Q: How does a binder grip a patch of greasy helical side chains bordered by serines and a loop bearing an aspartate? That is the problem posed by this site on an Hpt domain protein from Pseudomonadota.

Target: MSIDGFESLLALYRMSLKDSRQRVRRYWEALGSGELAEQEVEATVNDLRSQLHKLAGSAGSYGFDGLGDQARAMERFWMTWLAHSPNRRPGAAQAGRSLDGNYQRLLKMLDDAIAVASQASQAQE

Starting minibinder: SSILSKEVVEKLKNVKSKEEVRRIVDKAAEDYKDEFLRKNGGSEKAFERKKNLLIFMLFLIYF

Computed backbone of the complex, before any changes:
């Protein structure tokens, strides 16, 4: 992408990625805790889905296609989960355990993207 | 020189609406329009496309 100021955009995106990483971890850990009230479980899954949607929609435009693809796959899972009634779906904690590998990959991709964006900002100096 | 100077980036760190993003970028763009036109053959359409792309990329960050 040949945009003047892309390094500045990438610096701003790095901050957004850090925020997303923190939120995704918080929601995922809450779902796995077994401590959420039933109404809080669906709200937390929807908040997680919203963060995944944001990542899926933005990452490719900033040069992180793998991150975007991983986020979209996980978003699709949780959208499907939300579309089923509670008696026709696994509990959120169980679902999260089954997706632990996907989750760890997402965190790794977030960390890698944050590091790449940080290097681009430092190169301006 | 670019529309996204250090000062503009600082203003964008805490934006809360699409309207605020557009206002900040439109104002910053006016400051750099003449320089852009000199460097790019005088094309106002190219300038508007660059400005709109920056706004779209910022929307992806925040919204």
């Amino acid at each position: 992408m040949s945009i003047d100021g892309f390094e500045s955009l990438l610096a701003l995106y790095r901050m957004s990625l850090k925020d997303s990483r923190q939120r995704v971890r918080r929601y995922w850990e809450a779902l796995g805790s077994g401590e959420l009230a039933e109404q809080e479980v669906e709200a937390t899954v929807n908040d997680l889905r919203s963060q995944l949607h944001k990542l899926a929609g933005s990452a490719g435009s900033y040069g992180f296609d793998g991150l975007g693809d991983q986020a979209r796959a996980m978003e699709r899972f949780w959208m499907t989960w939300l579309a089923h009634s509670p008696n026709r779906r696994p509990g959120a904690a169980q679902a999260g355990r089954s997706l632990d590998g996907n989750y760890q990959r997402l965190l790794k991709m977030l960390d890698d993207a944050i590091a790449v964006a940080s290097q681009a900002s430092q190169a301006q100096e | 020189s670019s529309i996204l100077s250090k000062e503009v980036v600082e203003k964008l760190k805490n934006v809360k609406s699409k309207e605020e993003v557009r206002r900040i970028v439109d104002k910053a763009a006016e400051d750099y329009k003449d320089e852009f036109l000199r460097k790019n053959g005088g094309s106002e359409k190219a300038f508007e496309r660059k400005k709109n792309l920056l706004i779209f990329m910022l929307f992806l960050i925040y919204f």

A: In general, by burying nonpolar surface while leaving polar groups with partners. All structures and binding effects here are predictions, not experimental findings. Residues belong to the binder unless labelled as the target's.

Q: What happens with I3F, K33R, K50Q and L54I?

A: Initially K50 forms a salt bridge with target D4, L54 grazes target I3, D4 and L9, and the other two lack steady contacts. The candidate is computed to be favorable and becomes the current lead. Q50 hydrogen-bonds to the backbone of target S2 and D4, F3 rests against target D4, and M57 reaches target I3. A broader hold on the loop may outweigh the lost salt bridge.

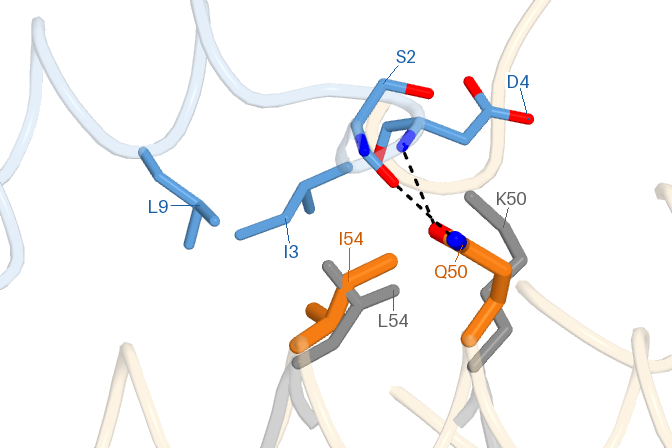
K50Q and L54I, with old side chains gray, new ones orange, and target S2, I3, D4 and L9 blue. In every panel, a dashed line is a polar contact in that particular model; the text counts only contacts that most of the models share.

Q: And S1P, L53F and L58Q?

A: S1 brushes target D4, L53 meets target M1 and I3, and L58 covers target L9. This set is computed to be strongly unfavorable. No reliable complex emerges, though putting an amide against leucine is a plausible cost.

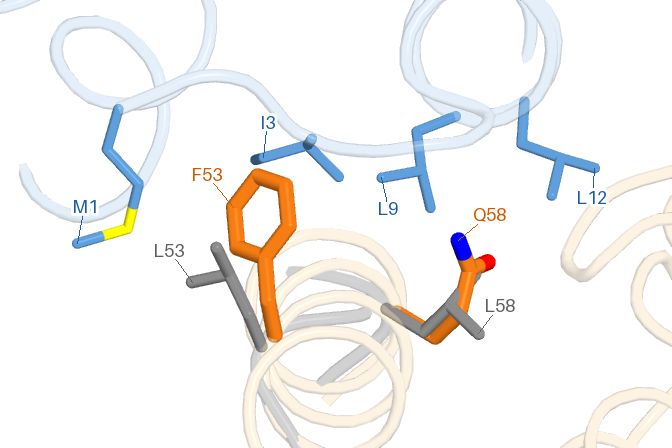
L53F and L58Q overlaid on the earlier pose, with target M1, I3, L9 and L12.

Q: What about Y32F, Q50K and I61H?

A: Y32 skims target D4, and Q50 holds the loop backbone. I61 nestles against target L12, Y13 and Y62, its backbone hydrogen-bonding to target S16 and K54. The result is computed to be highly unfavorable. The binder sits differently, with F32 and H61 disengaged and K50 just reaching target Q94. Losing the nonpolar anchor at 61 may contribute.

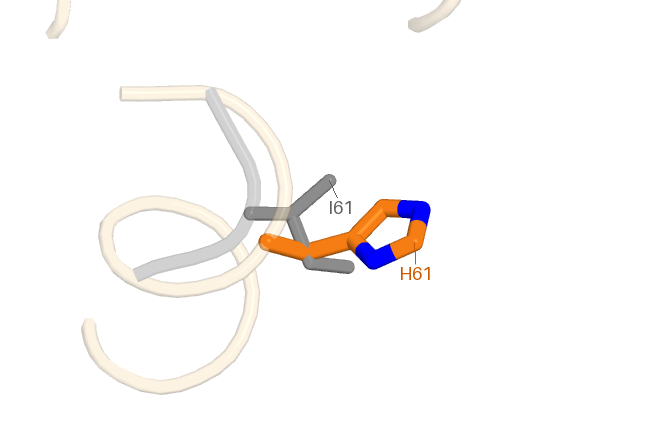
I61H, with the old binder overlaid on the new pose.

Q: How do N14H, D26E and F56K fare?

A: None of the original residues steadily touches the target. Together the mutations are computed to be favorable, and they join the current lead. The replacements make no steady contact either. R49 now meets target M1, but the contacts offer little further explanation.

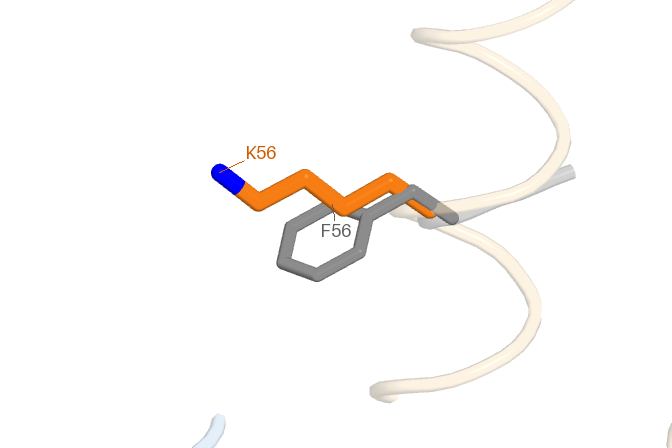
The binder's F56K mutation.

Q: What follows from K13M, Y32L and M57Q?

A: K13 lies against target M15, and Y32 grazes target D4. M57 spans target I3, F6, L9, S61 and Y62, with a backbone hydrogen bond to that tyrosine. The candidate is computed to be strongly unfavorable. M13 keeps its partner and L32 has none, while Q57 retains only target L9 and a hydrogen bond to target Y62. Other contacts shift, including I61 leaving target L12. Glutamine probably suits this greasy hollow poorly.

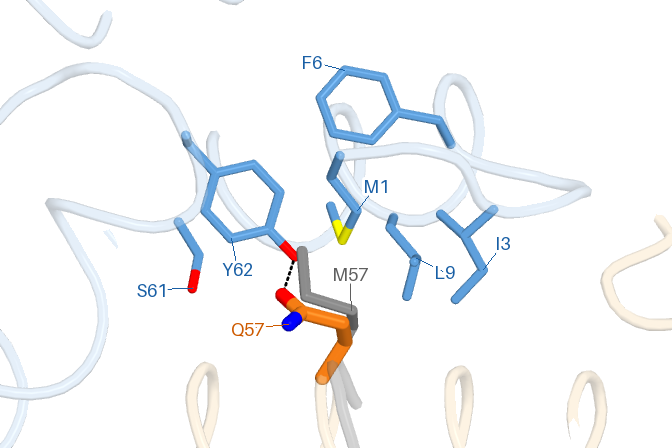
M57Q with target M1, I3, F6, L9, S61 and Y62.

Q: And I54M, M57L and L58M?

A: All three original residues reach target L9: I54 lightly, L58 directly, and M57 from within its hollow. The combination is computed to be very unfavorable, leaving no dependable binding arrangement. Since every replacement is nonpolar, shape probably matters too.

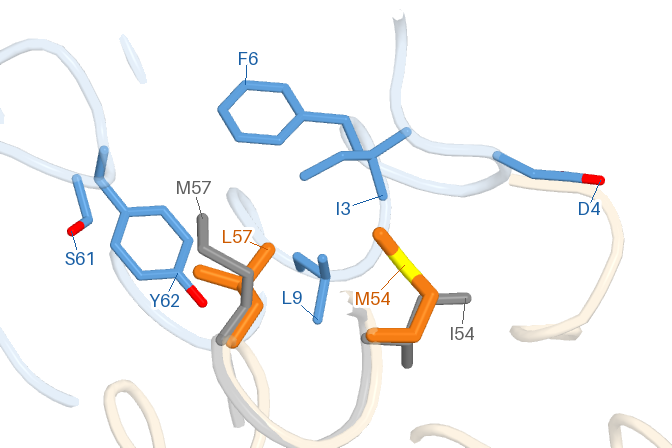
M57L and I54M overlaid on the earlier pose, with target I3, F6, L9 and Y62.

Q: What of Q50I, I54L and L60P?

A: Q50 bonds to the loop backbone and touches target I3, I54 brushes that loop, and L60 contacts target S58. These mutations are computed to be strongly unfavorable, and the binder's placement becomes uncertain. Isoleucine cannot supply glutamine's side-chain hydrogen bonds, and proline may distort the third helix.

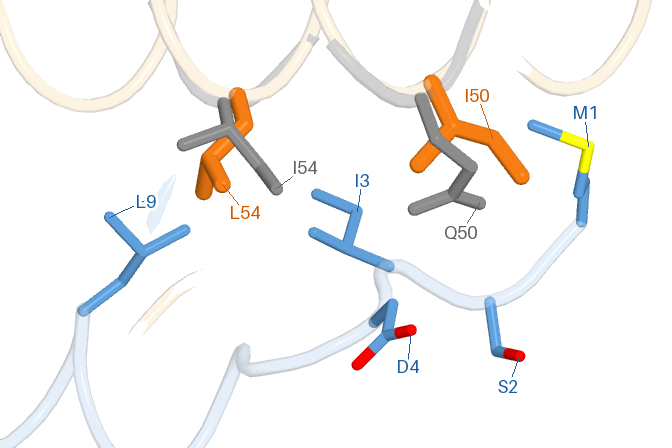
Q50I and I54L overlaid on the earlier pose, with target S2, I3, D4 and L9.

Q: Suppose the mutations are V9I, F59Y and L60P?

A: V9 meets target L12, L60 meets target S58, and F59 has no steady partner. That candidate is computed to be highly unfavorable. I9 touches target S8 instead, Y59 stays free, and P60 keeps target S58. F3 and R49 lose their loop contacts, and I61 loses its backbone bond to target K54, possibly because proline strains the neighboring helix backbone.

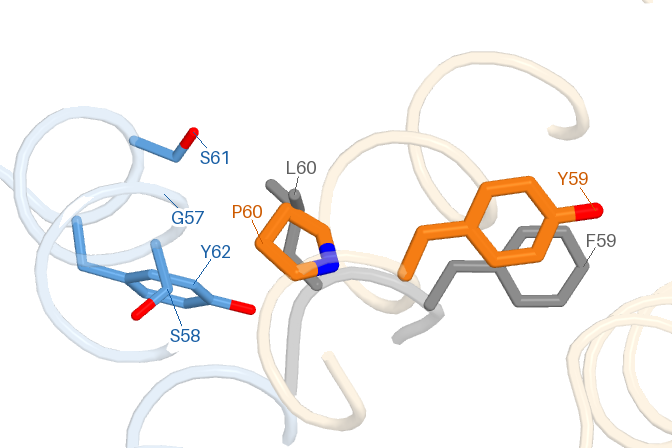
L60P and F59Y with target G57, S58, S61 and Y62.

Q: How about L4I, Y32R and L58A?

A: L4 lies against target S8 and L9, its backbone bonding to that serine. Y32 skims target D4, and L58 covers target L9. The change is computed to be strongly unfavorable, with no trustworthy complex to inspect. Alanine may be too short to shield target L9.

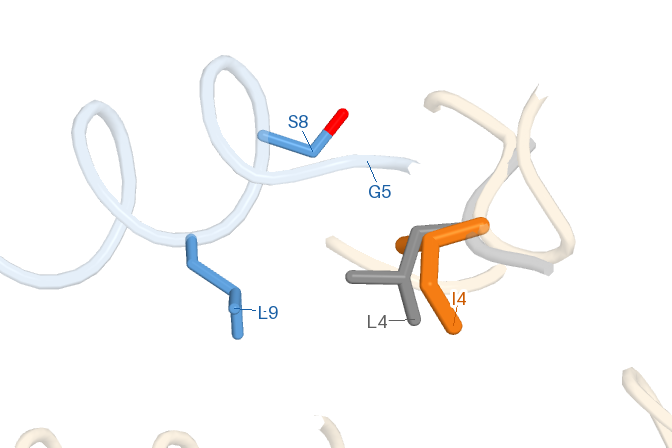
L4I overlaid on the earlier pose, with target G5, S8 and L9.

Q: And S2K, F3L, I54L and M57F?

A: F3 contacts target D4, which S2 and I54 only brush, while M57 fills its hollow. Together these are computed to be very unfavorable. The new contacts are uncertain, but a rigid ring may fit badly where methionine can bend.

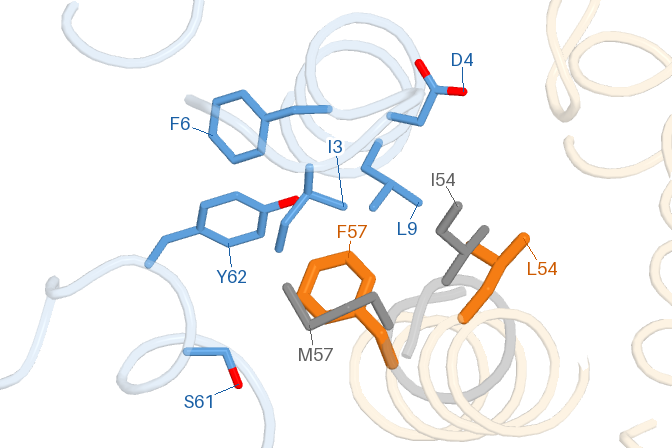
M57F and I54L with target I3, D4, F6, L9, S61 and Y62.

Q: What do L53W, L58R and Y62V do?

A: L53 meets target I3, L58 meets target L9, and binder Y62 grazes target L12. The candidate is computed to be strongly unfavorable and cannot be placed reliably. Extra bulk at 53 or a buried charge at 58 could be responsible.

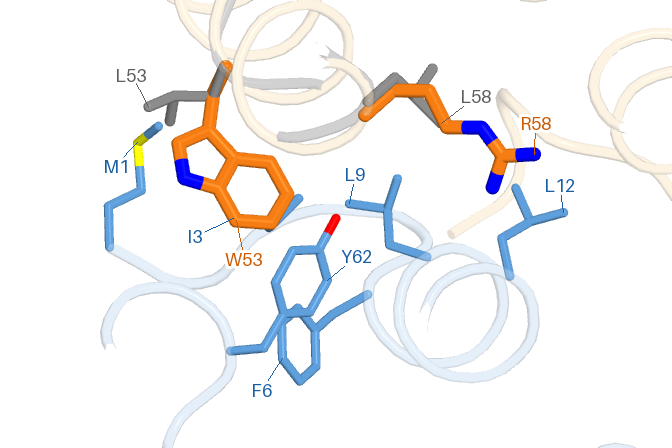
L53W and L58R overlaid on the earlier pose, with target M1, I3, L9 and L12.

Q: What about K6P, V8A and R22Y?

A: None of these positions has a steady target partner. The set is computed to be favorable and is carried into the current lead. The new residues also stay off the target, but Y32 now rests against target D4 and hydrogen-bonds to it, as does F3's backbone. L4's bond to target S8 and R49's contact with target M1 disappear. The benefit may be indirect, perhaps through proline settling the start of the first helix.

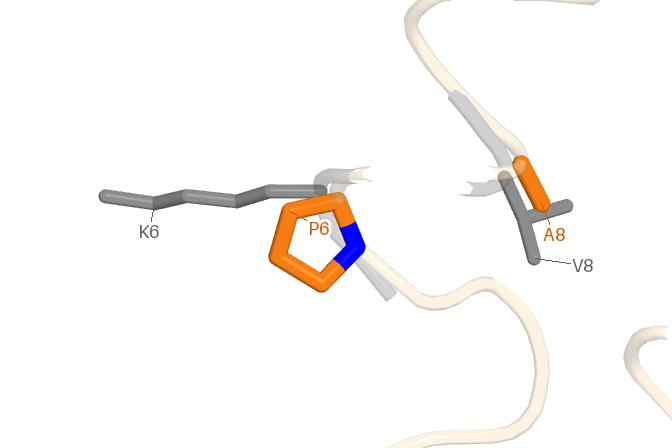
The binder's K6P and V8A mutations.

Q: How do V9A, Y32F and I54T compare?

A: V9 touches target L12, Y32 bonds to target D4, and I54 now sits against target I3 and L9. Replacing them is computed to be highly unfavorable, and no convincing complex results. Losing tyrosine's hydroxyl and trimming nonpolar surface could both hurt.

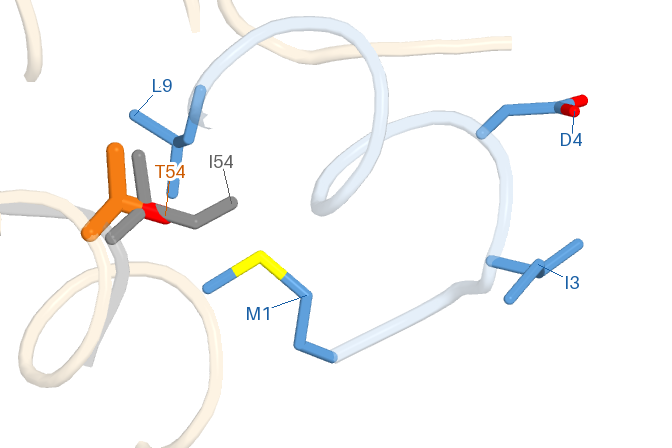
I54T with target M1, I3, D4 and L9.

Q: And L12I, K13R and M57E?

A: Binder L12 meets target L12, K13 meets target M15, and M57 occupies the hollow. This candidate is computed to be unfavorable. I12 and R13 keep those partners, while E57 only touches target L9 and hydrogen-bonds to target S61. L60 gains target G57, but I61 loses target L12 and its bond to target K54. A carboxylate probably compensates poorly for methionine's nonpolar reach.

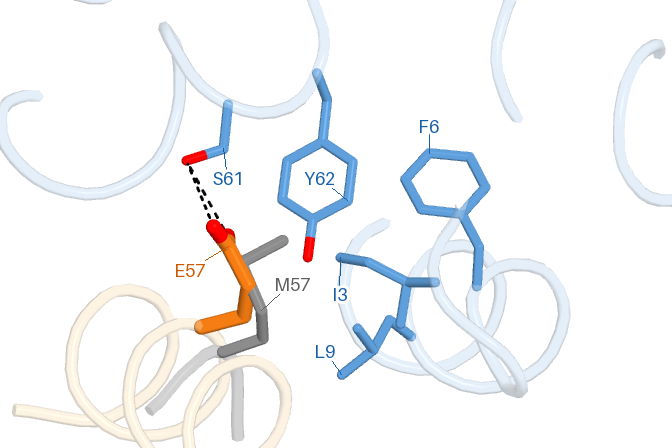
M57E with target I3, F6, L9, S61 and Y62.

Q: What happens with P6K, Q50K and I54L?

A: P6 has no steady contact, Q50 bonds to the backbone of target S2 and D4, and I54 covers target I3 and L9. Restoring these starting residues is computed to be unfavorable. K6 stays free, K50 touches and bonds to target S2 alone, L54 meets target G5 and L9, and M57 loses target I3. The hold on the loop seems to loosen.

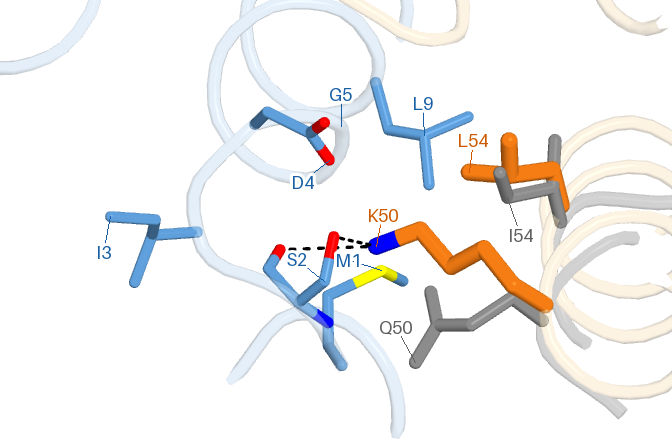
Q50K and I54L with target S2, I3, D4, G5 and L9.

Q: And F3K, M57F and Y62I?

A: F3 leans on target D4 and bonds to it through the backbone, M57 fills the hollow, and binder Y62 skims target L12. The combination is computed to be strongly unfavorable, without a credible placement. Phenylalanine may again misfit at 57, though its effect is not isolated.

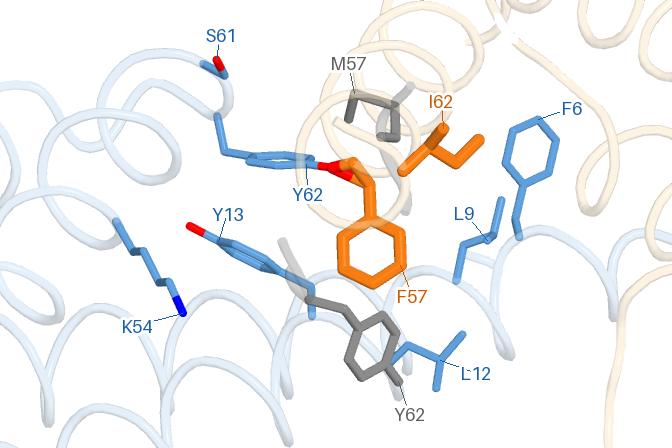
M57F and Y62I with target F6, L9, L12, Y13 and Y62.

Q: Which design comes out best overall?

A: The one carrying I3F, K6P, V8A, N14H, R22Y, D26E, K33R, K50Q, L54I and F56K. It is computed to be far more favorable than the start, with a confidently predicted interface.

Its sequence: SSFLSPEAVEKLKHVKSKEEVYRIVEKAAEDYRDEFLRKNGGSEKAFERQKNLIIKMLFLIYF

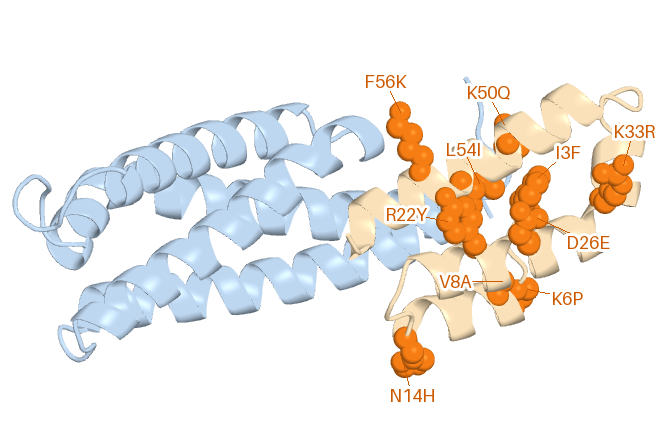
The final complex, with the target pale blue, the binder pale orange, and side chains that differ from the start as orange spheres.

Q: So what does this target want from a binder?

A: The mutations come in groups, so individual preferences are inferences. The predictions favor flexible, nonpolar M57 among target I3, F6, L9 and Y62, flanked by aliphatic L53, I54 and L58, with I61 against target L12, Y13 and Y62. L4, V9 and binder L12 extend that cover along the target helix. At the target's loop, they favor an amide at 50 for backbone hydrogen bonds, and aromatic F3 and Y32 around target D4, with the tyrosine hydroxyl kept. They disfavor candidates that put polar or charged groups at 54, 57, 58 or 61, reshape that nonpolar cluster, add rings at 53 or 57, or place proline at 60.